Client: The target is the DUF4097 family beta strand repeat-containing protein from Streptococcus suis.

Target sequence: ILSVQTYDGETVLLYNPVSEDGSYQAFDYQLVQDSLYLTSKSSPNHLYFSNNQASSAILKIPKKLLPLTNLNLNTRDSSLTMVDVQVSEQLALKATDTSLTMSDLQSPLASLQLEDTTLSISGGQSRDLTLKASDSIINLTSLYLSHASIELEDCVWKLNEFALENSLNCKAEDTILTFKPTTDISIDIT

Starting minibinder: MILELAEKYFKKLPNGRVPRLKGNFVPVSLKGNIYLKLFDENEEDKKIVKELIEEFRERIRRKRR

This is the structural model for those sequences.
């Protein structure tokens, strides 16, 4: 599991809290100005397939770097949690065979692409949400949205306690969806 | 089983479009058709929707084999 947290420090830190030297990391990051790019490592060998190594990492983001301009996540065969990360332009997530739990996320643009993934988001807001998923379980709650474009295949989708200022468009196949809005909504499902 | 539950307990939409809704709702997309249940919080609706959700979750799990 990778845990993404904020703290009152000066630099981005990535370390293994249970390793003697903190040196093993199943994830890699790159900070370009105020944009953070986080990628799970893949290996032609089995280095990144060890469950012991993939389940132990902490990424700490200095609160002074928030909001990030962009946040880009590319994950495979991993588990990730994230709390209280604000983004001023775009959140982009691409996940495969991953379990993601996020709370209190804010980003004007959010683009999510999921395959064989379980995603849970609680709390946050986005002006434009684009989500494309297959073979995935998606649980979203307590969100403020304006426009949403959703494409699902072989999914279980839940969107609870949400407000929608404009519209949601959804294309779905072999999928069950649950919507529990807090306002009257305009939605198009095909 | 999934199609049987949708045909029995949901309303099949003639054009597959759901333009504007008030309150809670559960659409199910199967084989190019949209089935809709307006969710009024009674125990029968909760049981039916829970059963369908578990069937879809099981369908996803089987693809991992």
């Amino acid at each position: 599991i990778l845990s993404v947290q904020t703290y009152d420090g000066e630099t981005v830190l990535l370390y293994n809290p249970v390793s003697e030297d903190g040196s093993y990391q199943a994830f890699d990051y790159q900070l370009v100005q105020d944009s953070l790019y986080l990628t799970s490592k893949s290996s032609p060998n089995h280095l990144y397939f060890s469950n012991n190594q993939a389940s132990s990492a902490i990424l700490k983001i200095p609160k002074k770097l928030l909001p990030l301009t962009n946040l880009n996540l590319n994950t495979r065969d991993s588990s990730l949690t994230m709390v209280d990360v604000q983004v001023s332009e775009q959140l982009a997530l691409k996940a495969t065979d991953t379990s993601l739990t996020m709370s209190d996320l804010q980003s004007p643009l959010a683009s999510l692409q999921l395959e064989d993934t379980t995603l849970s988001i609680s709390g946050g807001q986005s002006r434009d949400l684009t989500l494309k998923a297959s073979d995935s379980i998606i649980n979203l709650t307590s969100l403020y949205l304006s426009h949403a474009s959703i494409e699902l295949e072989d999914c279980v989708w839940k969107l609870n306690e949400f407000a929608l200022e404009n519209s949601l468009n959804c294309k779905a196949e072999d999928t069950i969806l649950t919507f529990k809005p807090t306002t009257d909504i305009s939605i198009d499902i095909t | 089983m999934i199609l049987e539950l949708a045909e029995k307990y949901f309303k099949k939409l003639p054009n597959g479009r759901v333009p504007r809704l008030k309150g809670n709702f559960v659409p199910v997309s199967l084989k190019g058709n949209i089935y809709l249940k307006l969710f009024d919080e009674n125990e029968e609706d909760k049981k039916i929707v829970k059963e369908l959700i578990e069937e879809f979750r099981e369908r996803i799990r089987r693809k991992r084999r």

Consultant: All structures and binding effects here are computed predictions, untested by experiment.

Client: Binder strand residue Ser29 lies along target Ala172 to Thr175, and helix residue Ile60 touches target Asp135, Asp154 and Cys155. After p.Ser29Lys/p.Ile60Met, is binding more or less avid?

Consultant: More avid, the prediction suggests, so this becomes the reference. Lys29 keeps the backbone pairing, adds a salt bridge to target Glu173 and reaches Thr190. Met60 shifts onto target Asp135, Ser136 and Ile137. The charge pairing probably helps, though neither swap is isolated.

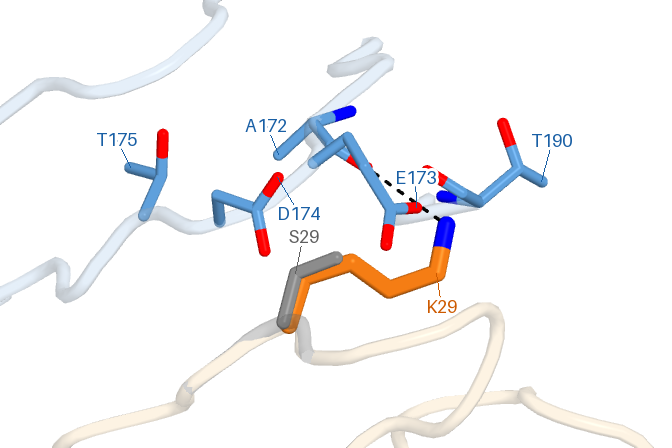
The p.Ser29Lys swap by target Ala172 to Thr175 and Thr190, with the old side chain gray, the new orange and target residues blue. Throughout, dashed lines are the polar contacts of just the one model drawn; the description keeps to bonds found in a majority of the models.

Client: In the binder's loops, Lys22 touches target Asp184 and Lys31's backbone bonds to target Glu173. Should p.Lys22Thr/p.Lys31Asn leave binding intact or change it?

Consultant: Leave it intact, as modelled; the reference stays. Both contacts persist, so neither seems to require lysine.

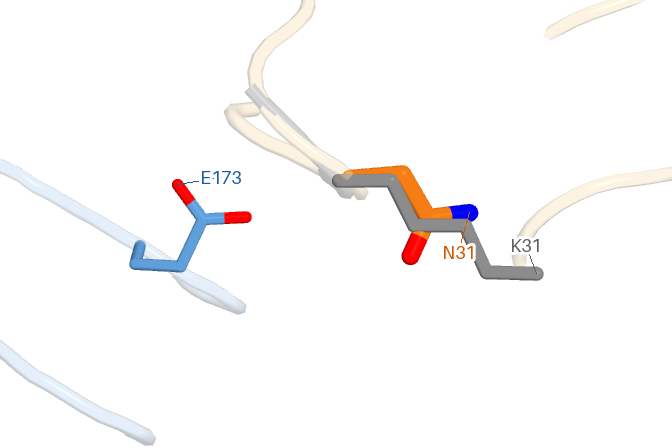
The p.Lys31Asn swap beside target Glu173.

Client: Binder strand residue Arg20 grazes target Ile185 and Ser186, while loop residue Lys63 forms salt bridges with target Asp135 and Asp154. Is p.Arg20Ile/p.Lys63Met neutral?

Consultant: No, it's predicted to be highly detrimental and is dropped. This mutant cannot be placed reliably on the target, so blaming lost salt bridges is only a guess.

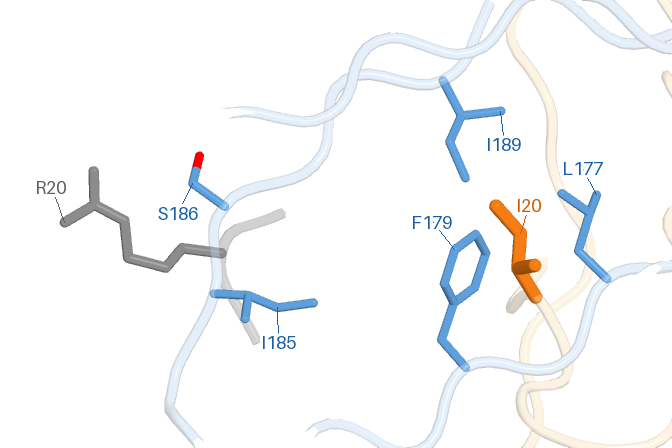
The p.Arg20Ile swap overlaid on the earlier pose, near target Ile185 and Ser186.

Client: On the binder's strands, Pro19 makes no lasting contact, and Pro27 touches target Leu177, Phe179 and Ile189. Does p.Pro19Leu/p.Pro27Leu bind more or less avidly?

Consultant: More avidly, by prediction, and both swaps carry forward. Leu19 gains a backbone hydrogen bond to target Ile187, as does binder Arg17 to target Ile189. Leu27 keeps its bond to target Leu177. Proline lacks an amide hydrogen, so replacing it plausibly improves strand pairing.

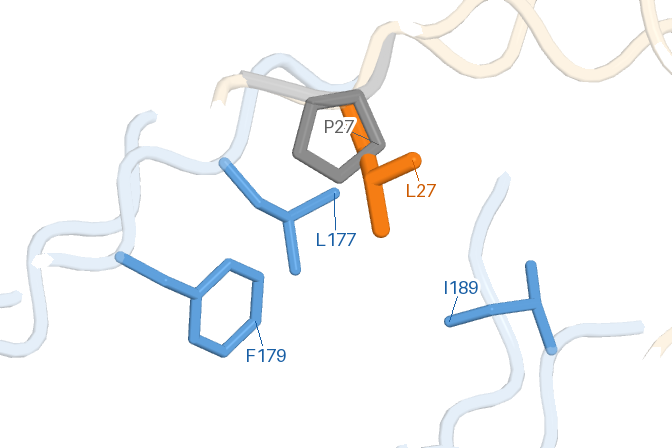
The p.Pro27Leu swap by target Leu177, Phe179 and Ile189.

Client: In the binder's loops, Gly23 brushes target Pro181 and Phe39 rests against target Lys180. Should I expect p.Gly23Asn/p.Phe39Ser to change binding?

Consultant: Yes, for the worse in the model, so it is set aside. Asn23 makes only faint contact, Ser39 loses touch, and binder Glu41 loses its salt bridge to target Lys180. The ring may have steadied that lysine, or the loop may need glycine's flexibility.

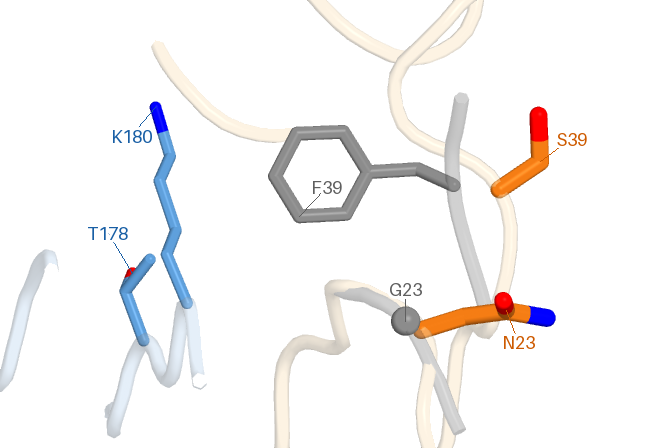
The p.Gly23Asn/p.Phe39Ser swaps with target Thr178 and Lys180.

Client: Binder strand residues Val18 and Val28 touch target Asp188 and Ile176, respectively. Is p.Val18Leu/p.Val28Met neutral?

Consultant: Yes, neutral as computed; the reference stands. Each keeps its partner, suggesting room for longer, flexible hydrophobic side chains.

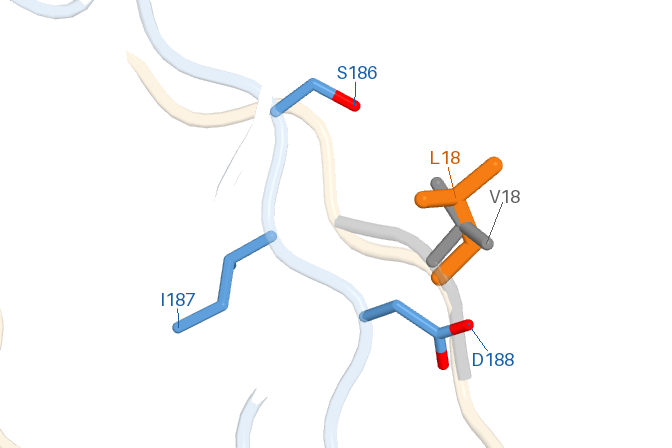
The p.Val18Leu swap by target Ser186, Ile187 and Asp188.

Client: Binder helix residue Leu52 skims target Ile176, and Lys63 still pairs with target Asp135 and Asp154. After p.Leu52Phe/p.Lys63Leu, is binding tighter or weaker?

Consultant: Far weaker, the model suggests, so neither is kept. Phe52 remains marginal, while Leu63 forfeits both salt bridges. Both mutants lacking Lys63 fare badly, which suggests this acidic patch wants a positive charge, although each carries a second swap.

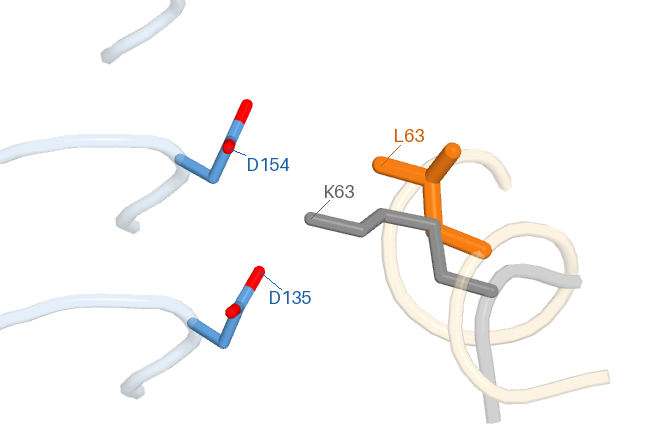
The p.Lys63Leu swap by target Asp135 and Asp154.

Client: On the binder's strands, Leu21 shares a backbone bond with target Ile185, and Leu30 grazes target Glu173 and Asp174. Would p.Leu21Met/p.Leu30Phe preserve binding or change it?

Consultant: Change it for the better, by prediction, giving a new reference. Met21 retains the bond and Phe30 settles against target Asp174. Binder Lys31 loses its bond to target Glu173, but binder Met60 and Lys63 gain packing around target Asp154. A snugger fit there may explain the gain.

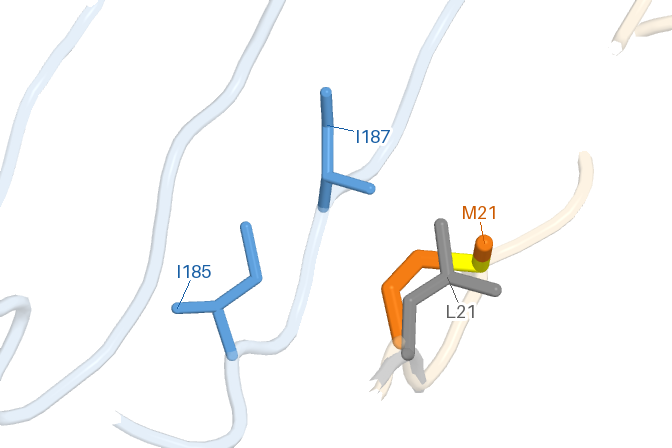
The p.Leu21Met swap by target Ile185 and Ile187.

Client: In the binder's helix, Ile53 touches target Ile176, and Phe56 covers target Asp174 to Ile176. Is p.Ile53Ala/p.Phe56Trp a neutral change?

Consultant: No, the expected loss is large, and it is discarded. Trp56 adds hydrogen bonds to the target backbone at Cys155 and Asp174, but Ala53 scarcely reaches Ile176, and binder Met60 and Lys63 lose their added packing. The bulkier ring may displace the helix, or alanine may leave a gap.

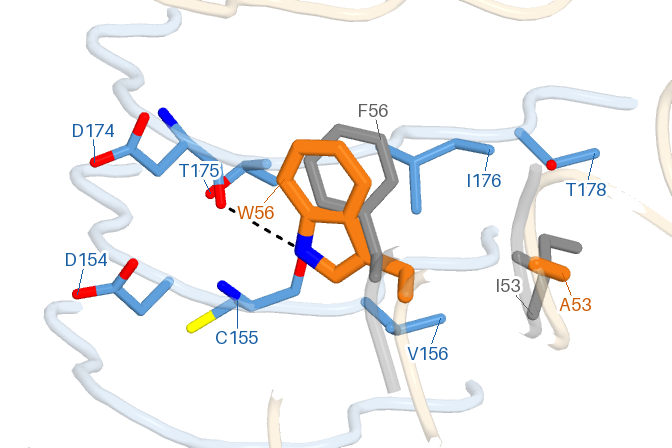
The p.Ile53Ala/p.Phe56Trp swaps by target Asp154 to Val156 and Asp174 to Ile176.

Client: Binder strand residue Phe25 nestles against target Phe179 and Ile185, and Val28 against target Ile176. Does p.Phe25Tyr/p.Val28Tyr bind more or less avidly?

Consultant: Much less avidly, as modelled; the reference holds. Tyr25 keeps its backbone bond but loses its packing. Tyr28 leaves Ile176 for target Asp174 and Thr175. Its new hydrogen bond to Asp174 apparently cannot repay the lost hydrophobic contacts.

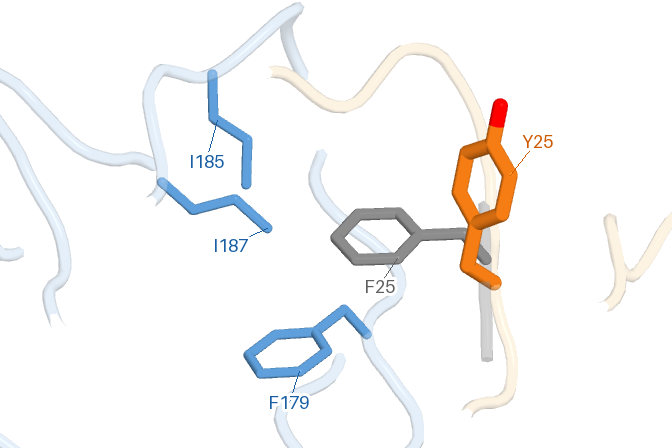
The p.Phe25Tyr swap by target Phe179, Ile185 and Ile187.

Client: Binder Met60 touches target Asp135, Ser136, Asp154 and Cys155, while the terminal Arg65 has no stable partner. Should p.Met60Gln/p.Arg65Asp alter binding?

Consultant: Predicted binding stays intact, and the reference is unchanged. Gln60 hydrogen-bonds to the target backbone at Ser136 and Asp154, perhaps offsetting the lost packing. Asp65 stays unengaged.

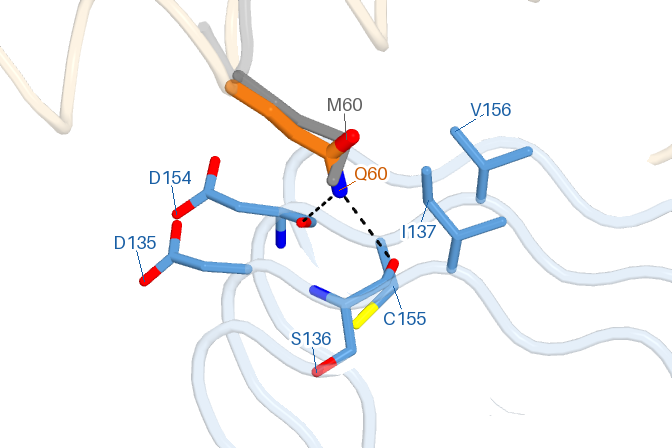
The p.Met60Gln swap by target Asp135 to Ile137 and Asp154 to Val156.

Client: Binder Leu27 touches target Leu177 and Ile189, and helix residue Arg59 forms salt bridges with target Asp154 and Asp174. Is p.Leu27Ile/p.Arg59His neutral?

Consultant: Yes, neutral in the model, and not adopted. Ile27 holds Leu177 but loses Ile189, and His59 gives up both bridges. The contacts don't explain why this costs so little.

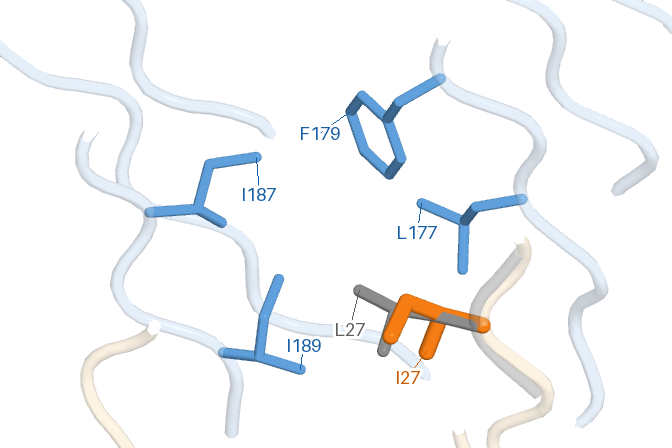
The p.Leu27Ile swap by target Leu177, Phe179, Ile187 and Ile189.

Client: Binder Ile53 leans on target Ile176, and Arg65 is free. After p.Ile53Glu/p.Arg65Gln, is binding stronger or weaker?

Consultant: Apparently neither; predicted binding looks unchanged, so the reference remains. Glu53 still covers Ile176, touches target Val156 and forms a salt bridge with target Lys158, while Gln65 stays free. Glutamate's carbon stem may supply packing that alanine cannot.

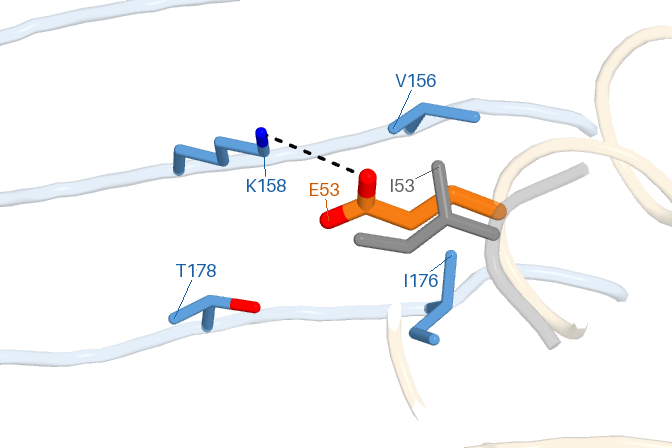
The p.Ile53Glu swap by target Val156, Lys158 and Ile176.

Client: Binder Phe25 meets target Phe179 and Ile185, and Lys29 engages target Glu173 and Thr190. Would p.Phe25Leu/p.Lys29Asn leave binding intact or change it?

Consultant: Change it for the worse, as computed, so it is dropped. Strand pairing survives, but Leu25 loses Ile185, and Asn29 loses the Glu173 salt bridge and the Thr190 bond. Shorter reach, lost charge or both could be responsible.

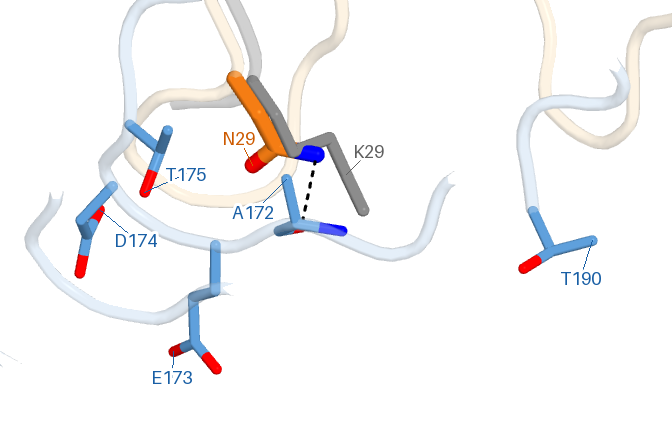
The p.Lys29Asn swap by target Ala172 to Thr175 and Thr190.

Client: Binder Val28 sits against target Ile176, and Arg59 pairs with target Asp154 and Asp174. Is p.Val28Ser/p.Arg59Asn neutral for binding?

Consultant: No, it's predicted to be very detrimental and is rejected. Ser28 still touches Ile176, while Asn59 loses both bridges. Since the His59 mutant tolerates that loss, a small polar serine against isoleucine is the likelier cause, though asparagine may contribute.

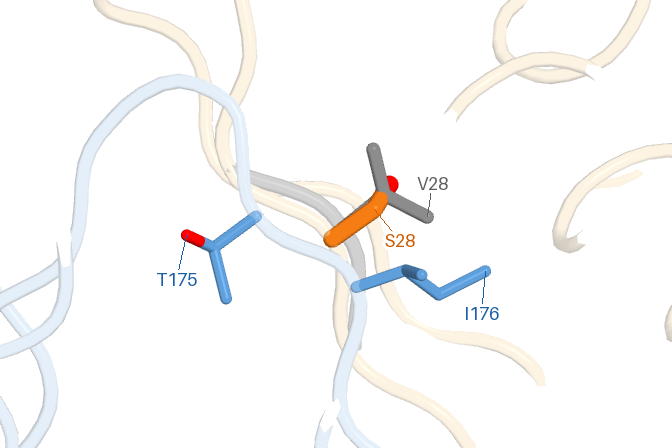
The p.Val28Ser swap by target Thr175 and Ile176.

Client: Binder strand residue Val26 contacts target Ile176 and Thr178, and Phe30 contacts target Asp174. Does p.Val26Ala/p.Phe30Tyr bind more or less avidly?

Consultant: Neither, it seems from the prediction, and the reference stays. Both new side chains make only glancing contact, so close packing here may be dispensable.

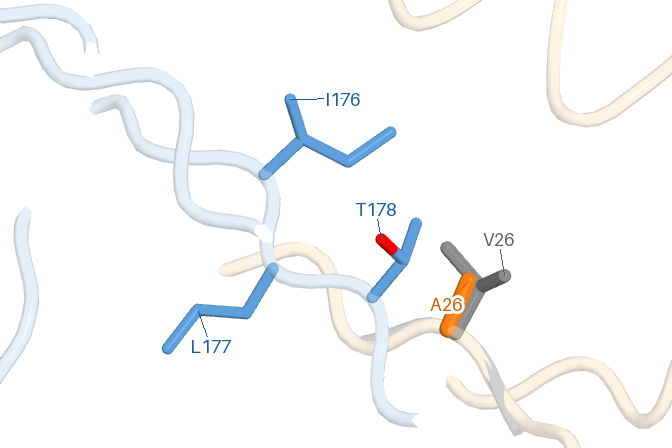
The p.Val26Ala swap by target Ile176, Leu177 and Thr178.

Client: Which design comes out best?

Consultant: The one carrying p.Pro19Leu/p.Leu21Met/p.Pro27Leu/p.Ser29Lys/p.Leu30Phe/p.Ile60Met. It is predicted to bind far better than the start, with a confidently modelled interface.

Its sequence: MILELAEKYFKKLPNGRVLRMKGNFVLVKFKGNIYLKLFDENEEDKKIVKELIEEFRERMRRKRR

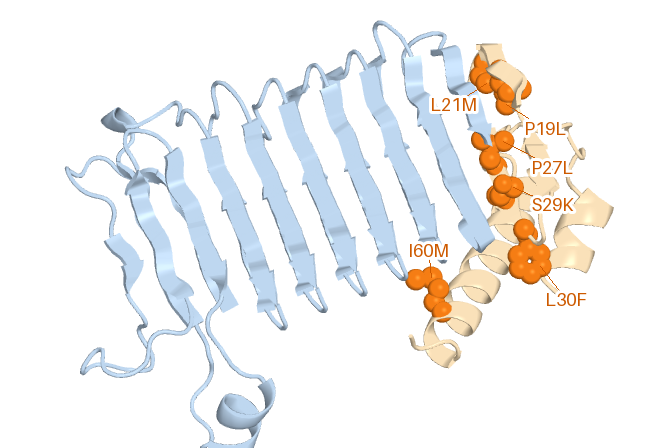
The final complex, with the target pale blue, the binder pale orange and side chains differing from the start as orange spheres.

Client: So what does this target want from a binder?

Consultant: The predictions favor backbone pairing, with binder positions 25, 27 and 29 along target Asp174 to Phe179, and positions 19 and 21 against target Ile187 and Ile185. They favor hydrophobic cover too: phenylalanine at 25 for target Phe179 and Ile185, and valine or methionine at 28 plus phenylalanine at 56 for target Ile176. Lysines at 29 and 63 suit target Glu173 and the Asp135 and Asp154 patch, while binder Phe39 may support target Lys180. Binder positions 26, 53, 59 and 60 each accept some change.

Because the swaps come in pairs, individual roles remain inferences. Still, the predictions argue against prolines in the pairing strands, an uncharged 63, tyrosine or leucine at 25, serine or tyrosine at 28, and alanine at 53 combined with tryptophan at 56.